The target is a FAS1 domain-containing protein from Betaproteobacteria.

Target sequence: MNTPDNDIVVNAANSPHFTTYSNALRAAGLESAYKGTGPFTVFAPTNDAFEKLPDGALNALLKDKAKLASVLNFHATRGAIYASEMRSHELPSLQGEALAITRSGTDLDTGFSVNGANGSKKEIEASNGIIHGIDTVMMPKG

Starting nanobody (VHH), numbered sequentially along the chain: QVQLVESGGGLVQAGGSLRLSCAASGSISEFLAMGWYRQAPGKQRELVAAIFAGGRIYYADSVKGRFTLSRDNAKNTVYLQMNSLKPEDTAVYYCNVSGPGDYWGQGTQVTVSS

Predicted structure:
């Protein structure tokens, strides 16, 4: 089993599916944090997930660095959680509000949701954690 | 580069209070979370309370209403005020700062006698 060479930030930037997420990390000033020791699990919205936001919502987030950082940290938790090891439970996000993970009953490899956002089967192992693609942007309440 | 030093642990009777302090030796300009974990003998280390970069504070259900996390940015210090202590709170308490680095203190023993 090979250890990935690149951290979460590099892997997101190199993926055609996570270019919006990668740009958001940079805009929020979070690249140095997510290049850190970790381990981290990030539930990264795909580019298609960002396209589901109402018109103008992404641009508004990109202009509000503090809110963007809060949203991005809501998509992350401490620890490396592989899809094969996922089970239904709650975790605190790195924003502080809970991530409720629900395991799907029939697809053990990639069948999960987080706060109602479905896993998109775009899992990337990184040197400091793991990226799971999700099909919807999650918004913290606070 | 950052060293964390915990203090304030000790032996206390049930119902009593302790205040834990965590002083950082270096500047903490970026973080994702900072706070306290604890580990009782034979158990996994668990998150007790944390403050996140946006200011939101988390408390484990077992300590809500009894413990208060606070931060003094001028002194680069995080505090855990522990009231109404129970024997079940007996553990080694660890300060943690995570972000670009992942820093842990050496731990401070809290023992609550019945």
């Amino acid at each position: 089993m090979n250890t990935p060479d690149n951290d979460i930030v590099v892997n997101a930037a190199n993926s055609p599916h996570f270019t919006t997420y990668s740009n958001a990390l940079r805009a929020a000033g979070l690249e140095s944090a997510y290049k850190g020791t970790g381990p981290f699990t990030v539930f990264a919205p795909t580019n298609d997930a960002f396209e589901k936001l109402p018109d103008g919502a992404l641009n508004a987030l990109l202009k509000d660095k503090a809110k963007l950082a809060s949203v991005l940290n809501f998509h992350a938790t401490r620890g490396a959680i592989y899809a094969s090891e996922m089970r239904s439970h709650e975790l605190p996000s790195l924003q502080g509000e809970a991530l409720a993970i629900t395991r799907s009953g029939t697809d053990l490899d990639t069948g999960f949701s987080v706060n109602g956002a479905n896993g998109s089967k775009k899992e990337i192992e990184a040197s400091n954690g793991i990226i799971h693609g999700i099909d919807t942007v999650m918004m913290p309440k606070g | 580069q950052v060293q964390l030093v915990e203090s304030g642990g000790g032996l206390v009777q049930a119902g009593g209070s302790l205040r834990l302090s965590c002083a950082a030796s270096g500047s903490i300009s970026e973080f994702l979370a900072m706070g306290w974990y604890r580990q009782a003998p034979g158990k996994q280390r668990e998150l007790v309370a944390a403050i996140f970069a946006g200011g939101r504070i988390y408390y484990a259900d077992s300590v809500k209403g009894r413990f208060t996390l606070s931060r003094d940015n001028a002194k680069n210090t995080v505090y855990l005020q522990m009231n109404s202590l129970k024997p079940e709170d007996t553990a080694v308490y660890y300060c943690n700062v995570s972000g670009p680095g992942d820093y842990w203190g050496q731990g401070t023993q809290v023992t609550v006698s019945s």

All structures and binding effects described here are computed predictions, not experimental measurements.

## Variant 1: p.Tyr58Arg + p.Asn96Ala + p.Asp102Ser

In the starting nanobody, CDR2 residue Tyr58 packs against target Pro92. In CDR3, Asn96 hydrogen-bonds to target Arg78, while Asp102 forms a salt bridge with that arginine and contacts target Thr37.

The combination is predicted to be strongly deleterious and is discarded. The model finds no reliable binding arrangement. Removing these polar partners of Arg78 is a plausible cause, although the loss of the Tyr58 ring may also contribute.

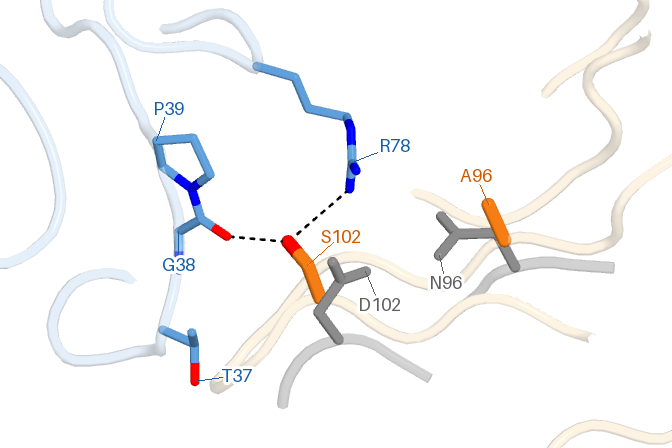
Binder p.Asp102Ser + p.Asn96Ala near target Thr37, Gly38 and Arg78, with old side chains in gray, new ones in orange and target residues in blue. Each close-up shows one of several predicted models, with close polar atoms joined by dashes; the text goes by what most predictions agree on, which may be fewer bonds.

## Variant 2: p.Phe52Leu + p.Arg56Ser

Both mutations lie in CDR2. Phe52 rests on target Leu94, Gln95 and Gly96, and Arg56 lies along target Gln95 to Glu97, forming a salt bridge with the glutamate.

This variant is predicted to bind far worse, so the parent sequence stands. Its placement on the target is uncertain. The smaller side chains probably cover this stretch poorly, but their effects cannot be separated.

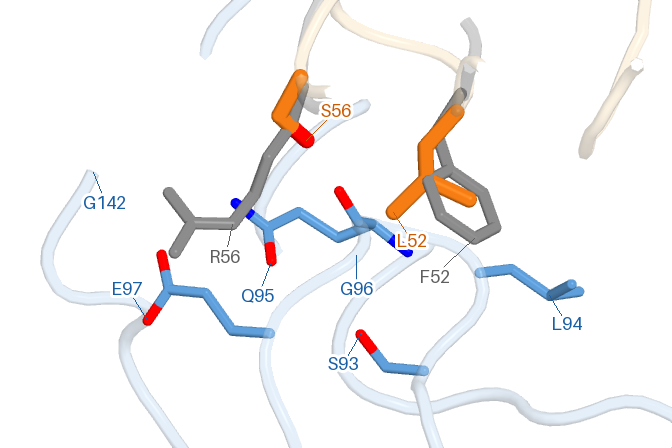
Binder p.Phe52Leu + p.Arg56Ser, overlaid on the parent's pose, beside target Leu94 to Glu97.

## Variant 3: p.Ser98Leu

Ser98, in CDR3, makes only marginal contact with target Arg78.

Leucine is predicted to stabilize the complex greatly, and the variant becomes the parent sequence. Leu98 packs against the target's strand residues Phe40 and Arg78, while binder Asp102 stops packing on target Thr37. The larger, nonpolar side chain likely buries surface that serine cannot reach.

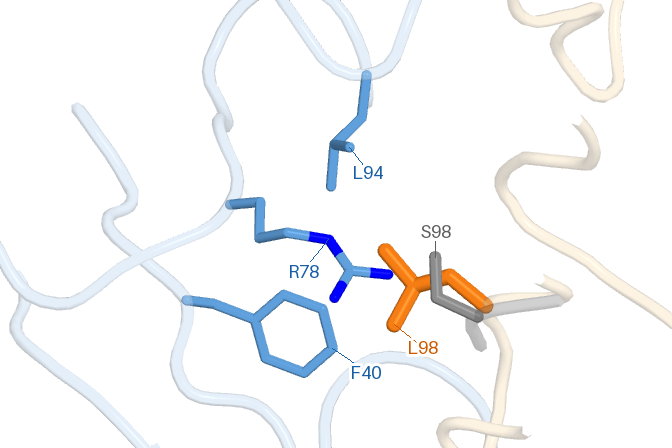
Binder p.Ser98Leu with target Phe40, Arg78 and Leu94.

## Variant 4: p.Leu32Ile + p.Arg56Asn

CDR1 residue Leu32 contacts target Ala33, Tyr34 and Phe40. Arg56 runs along target Gln95 to Glu97 and pairs with the latter's charge.

The modelled interface improves, and both mutations are carried forward. Ile32 packs on target Leu94 instead, and Asn56 hydrogen-bonds to the backbone of target Gly96. Binder Leu98 trades target Arg78 for Ala33 and Leu94. Binder Pro100 leaves target Ala33 and gains a backbone hydrogen bond to target Ser32, which binder Glu30 no longer bonds to. The gain may reflect this broader repacking, and the Glu97 salt bridge appears dispensable.

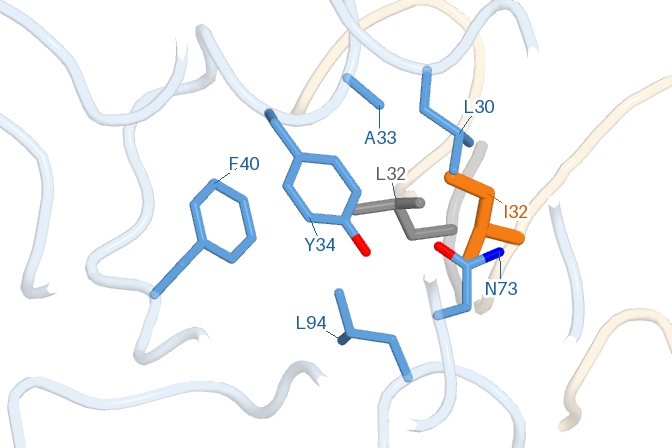
Binder p.Leu32Ile among target Ala33, Tyr34, Phe40, Asn73 and Leu94.

## Variant 5: p.Phe52Trp + p.Pro100Thr

Phe52 covers target Leu94 to Gly96, and Pro100 in CDR3 hydrogen-bonds through its backbone to Ser32 in a target helix.

By the model, this variant is less likely to bind, and it is dropped. Trp52 nevertheless keeps the packing, reaches target Pro92 and hydrogen-bonds to the backbone of target Ser93 and Leu94. Thr100 retains the Ser32 bond. These contacts do not explain the decline.

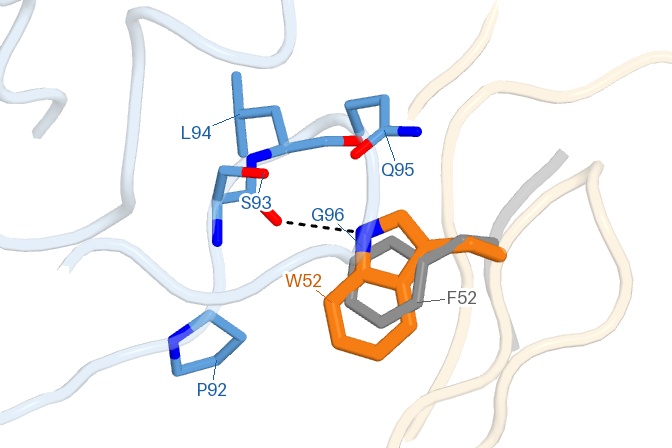
Binder p.Phe52Trp against target Pro92 to Gly96.

## Variant 6: p.Asp102Ala

In the current parent sequence, Asp102 packs on target Gly36, hydrogen-bonds to the backbone of the target's loop residues Thr37 and Gly38, and forms a salt bridge with target Arg78.

The mutation is predicted to destabilize the complex severely and is not kept. No dependable pose emerges. A methyl group can neither accept hydrogen bonds nor balance the arginine's charge, which suggests that the carboxylate anchors the binder.

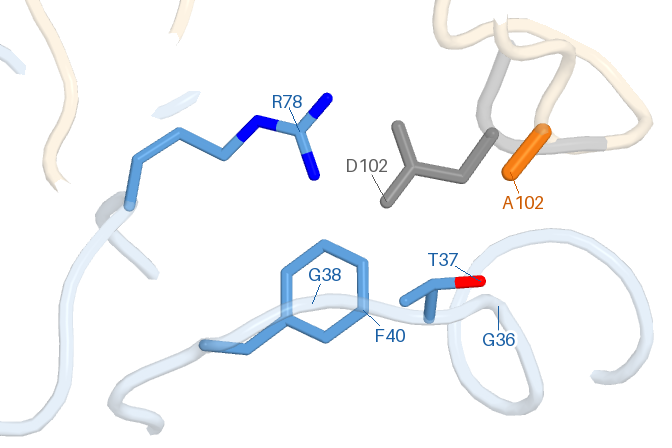
Binder p.Asp102Ala near target Gly36 to Gly38 and Arg78.

## Variant 7: p.Asp102Glu

This mutation lengthens by one methylene the acidic side chain that links the target's Gly36 to Gly38 loop with Arg78.

Predicted binding is much worse, and aspartate stays. Glu102 preserves the backbone hydrogen bonds and the salt bridge but loses the Gly36 packing. Binder Leu98 also loses target Ala33, and framework residue Trp104 loses target Arg78. Accommodating the extra length probably displaces neighbouring residues, so charge alone seems insufficient.

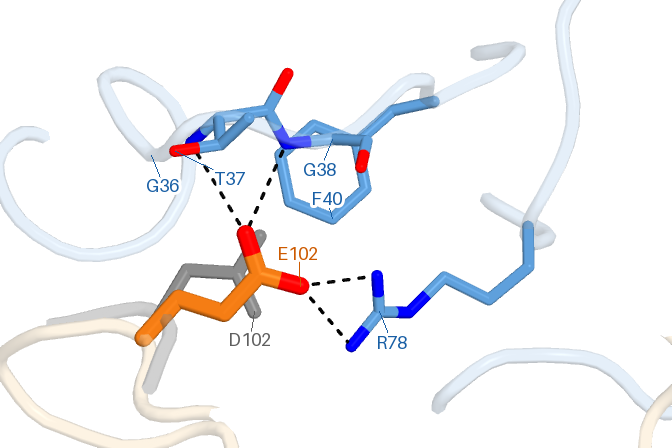
Binder p.Asp102Glu with target Gly36 to Gly38 and Arg78.

## Variant 8: p.Tyr58Leu + p.Asp102Gln

Tyr58 lies against target Pro92, while Asp102 engages target Gly36 to Gly38 and Arg78.

The pair is predicted to be highly deleterious, leaving the parent sequence unchanged. The model cannot place this binder with confidence. Glutamine is both longer than aspartate and uncharged, which could account for the result, though a cost from Leu58 cannot be excluded.

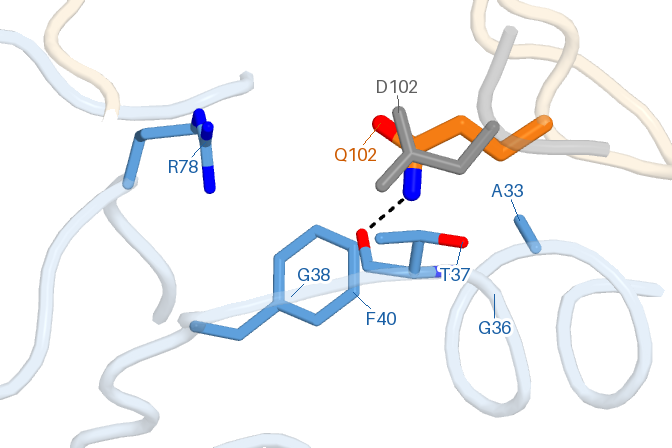
Binder p.Asp102Gln near target Gly36 to Gly38, Phe40 and Arg78.

## Variant 9: p.Ala33Glu + p.Pro100Asp

Binder Ala33, in CDR1, only grazes target Leu94. Pro100 makes its backbone hydrogen bond to target Ser32.

Together the mutations are predicted to be neutral, and neither is adopted. Glu33 packs on target Leu94 and adds a salt bridge to target Arg78, while Asp100 keeps the Ser32 bond. The cost of removing water from the new charges may offset the added contacts.

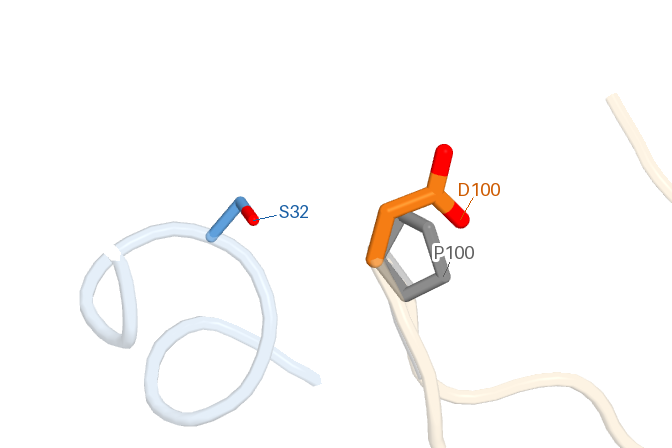
Binder p.Pro100Asp beside target Ser32.

## Variant 10: p.Phe52Tyr + p.Gly54Asn + p.Pro100Ala

Phe52 packs on target Leu94 to Gly96, nearby Gly54 has no persistent target contact, and the Pro100 backbone bonds to target Ser32.

The variant is predicted to bind better and becomes the parent sequence. Tyr52 extends the packing to target Pro92, Asn54 hydrogen-bonds to the backbone of target Gln95, and Ala100 maintains the Ser32 bond. Fuller CDR2 coverage is a likely explanation, although no single mutation can be credited.

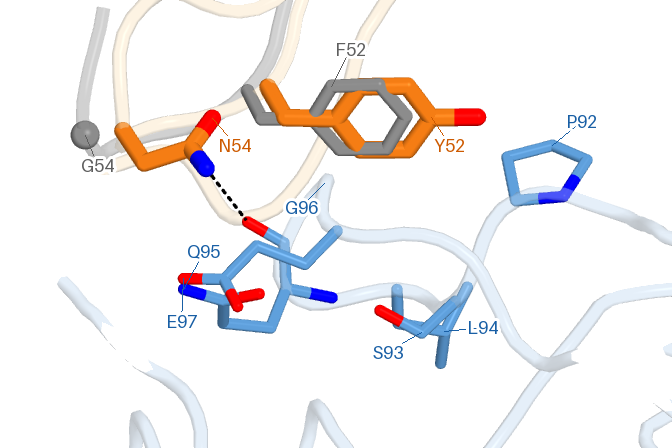
Binder p.Phe52Tyr + p.Gly54Asn along target Pro92 to Glu97.

## Variant 11: p.Gly99Asp + p.Asp102Asn

CDR3 residue Gly99 sits at the edge of contact with target Ala33. Asp102 holds the target's Gly36 to Gly38 loop and Arg78.

The modelled interface deteriorates sharply, and the variant is set aside. Asp99 remains peripheral. Asn102 packs on target Ala33 and Gly36 and keeps the Thr37 bond, but loses the Gly38 bond and the salt bridge. Binder Ala100 also loses its bond to target Ser32. An acid at position 99 apparently cannot replace the one at 102.

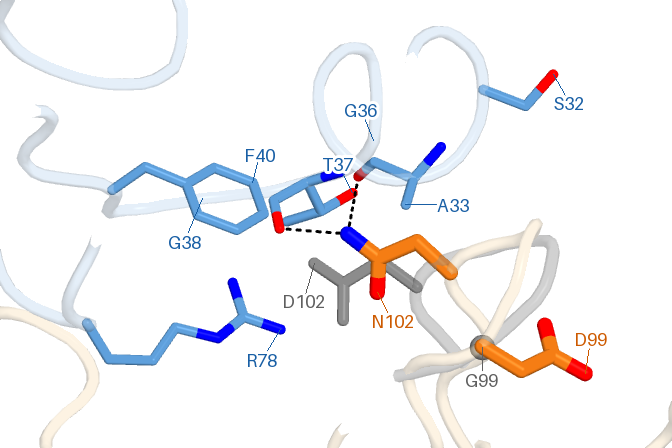
Binder p.Gly99Asp + p.Asp102Asn near target Ser32, Ala33, Gly36 to Gly38 and Arg78.

## Variant 12: p.Leu98Asn

Leu98 packs among target Ala33, Phe40 and Leu94.

With asparagine here, the binder is much less likely to bind, by the model, so leucine is retained. Asn98 hydrogen-bonds to the backbone of target Ala33 but gives up the nonpolar packing. Since the two side chains are similar in size, this result and the earlier serine comparison point to a need for hydrophobicity.

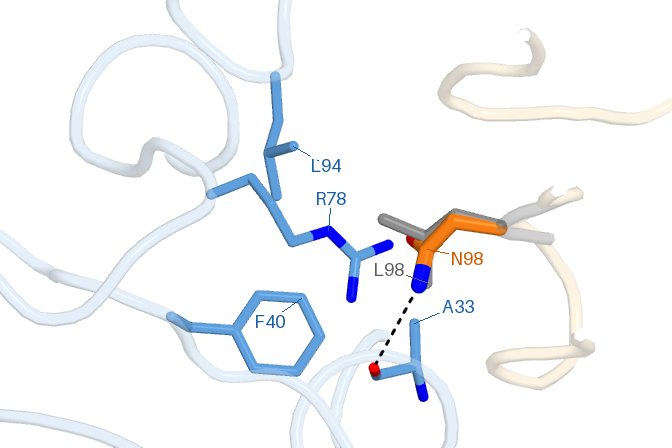
Binder p.Leu98Asn with target Ala33, Phe40, Arg78 and Leu94.

## Variant 13: p.Asp102Asn

Here the amide is introduced alone, replacing the carboxylate that bonds to target Thr37, Gly38 and Arg78.

A large destabilization of the complex is predicted, and the mutation is rejected. Asn102 keeps the Gly36 packing and the Thr37 bond, but the Gly38 bond disappears and a hydrogen bond to Arg78 replaces the salt bridge. Taken with the glutamate result, this suggests that the site needs both aspartate's charge and its short reach.

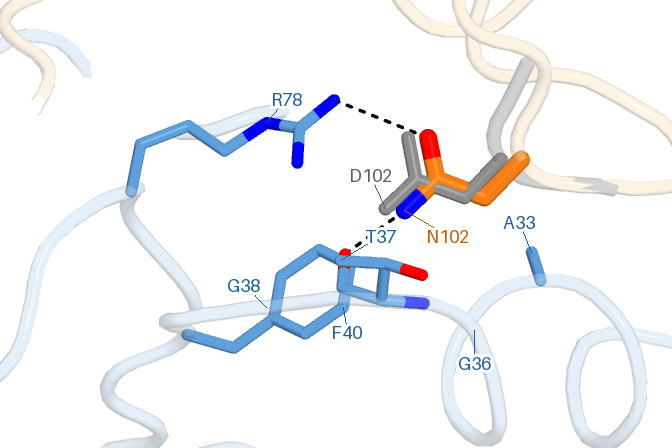
Binder p.Asp102Asn beside target Gly36 to Gly38 and Arg78.

## Variant 14: p.Asn56Thr + p.Gly99Ser

Asn56 packs on target Gly96 and hydrogen-bonds to its backbone, while Gly99 lightly brushes target Ala33.

Predicted binding is essentially unchanged, and the parent sequence is kept. Thr56 makes only slight contact with Gly96, Ser99 stays marginal, and binder Ile32 loses a contact with target Asn73. The Asn56 hydrogen bond therefore seems to contribute little in this setting.

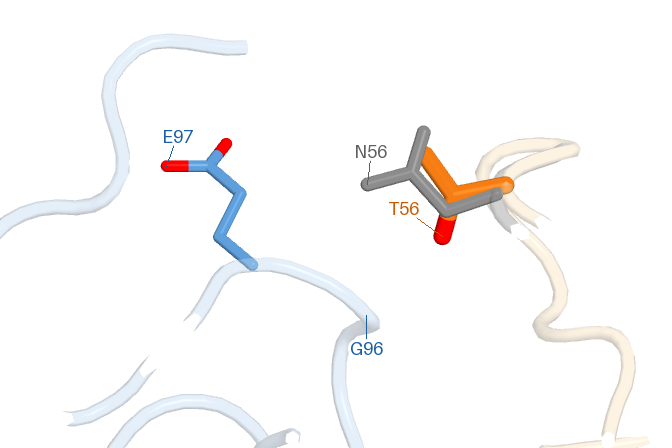
Binder p.Asn56Thr near target Gly96 and Glu97.

## Variant 15: p.Asn54Leu + p.Asn56Tyr + p.Asn96Trp

Binder Asn54 and Asn56 hydrogen-bond to the backbone of target Gln95 and Gly96, respectively, and binder Asn96 bonds to target Arg78.

The combination is predicted to be deleterious and is not carried forward. Leu54 scarcely reaches target Ser70 and Gln95. Tyr56 packs along target Gln95 to Glu97 and hydrogen-bonds to Glu97, while Trp96 packs on Arg78 without a hydrogen bond. Binder Ile32 loses target Asn73, and binder Tyr52 loses target Pro92. The added bulk may not compensate for the original polar contacts and may disturb nearby packing.

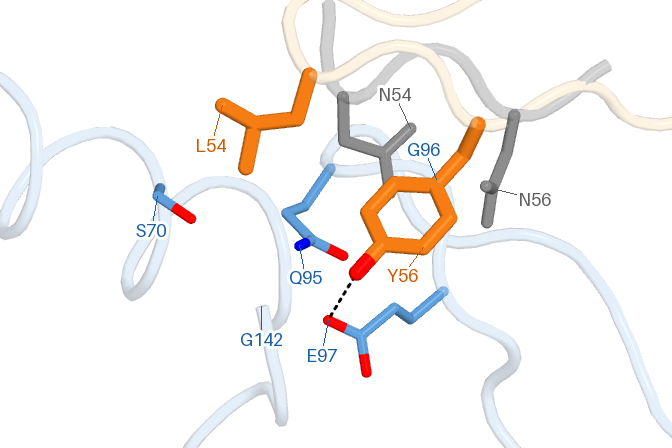
Binder p.Asn56Tyr + p.Asn54Leu near target Ser70 and Gln95 to Glu97.

## Final design and interface preferences

The best design is variant 10, which carries p.Leu32Ile + p.Phe52Tyr + p.Gly54Asn + p.Arg56Asn + p.Ser98Leu + p.Pro100Ala. It is predicted to bind far better than the starting nanobody, with a confidently modelled interface.

Final sequence: QVQLVESGGGLVQAGGSLRLSCAASGSISEFIAMGWYRQAPGKQRELVAAIYANGNIYYADSVKGRFTLSRDNAKNTVYLQMNSLKPEDTAVYYCNVLGAGDYWGQGTQVTVSS

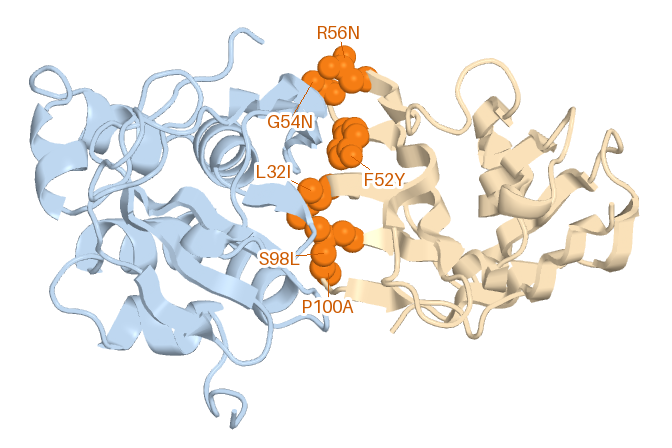
The final complex, with the target in pale blue, the binder in pale orange and side chains that differ from the start as orange spheres.

The predictions most clearly favor two CDR3 features. One is aspartate at binder position 102, joining the target's Thr37 and Gly38 backbone to Arg78, an arginine also contacted by binder Tyr37, Asn96 and Trp104. The other is a hydrophobic side chain, here leucine, at position 98 against target Ala33, Phe40 and Leu94.

With less certainty, because these mutations come in combinations, the predictions favor Ile32 against target Asn73 and Leu94, and tyrosines at 52 and 58 over the target's Pro92 to Gly96 stretch. Small polar residues at 54 and 56 suit the backbone of that stretch. Position 100 bonds to target Ser32 through its main chain and appears to tolerate several side chains.

The model chiefly disfavors neutralizing or lengthening Asp102 and placing a polar residue at 98. Combinations that put leucine or tryptophan at 52, or bulky residues at 54, 56 and 96, are also predicted to bind worse, even where they add contacts.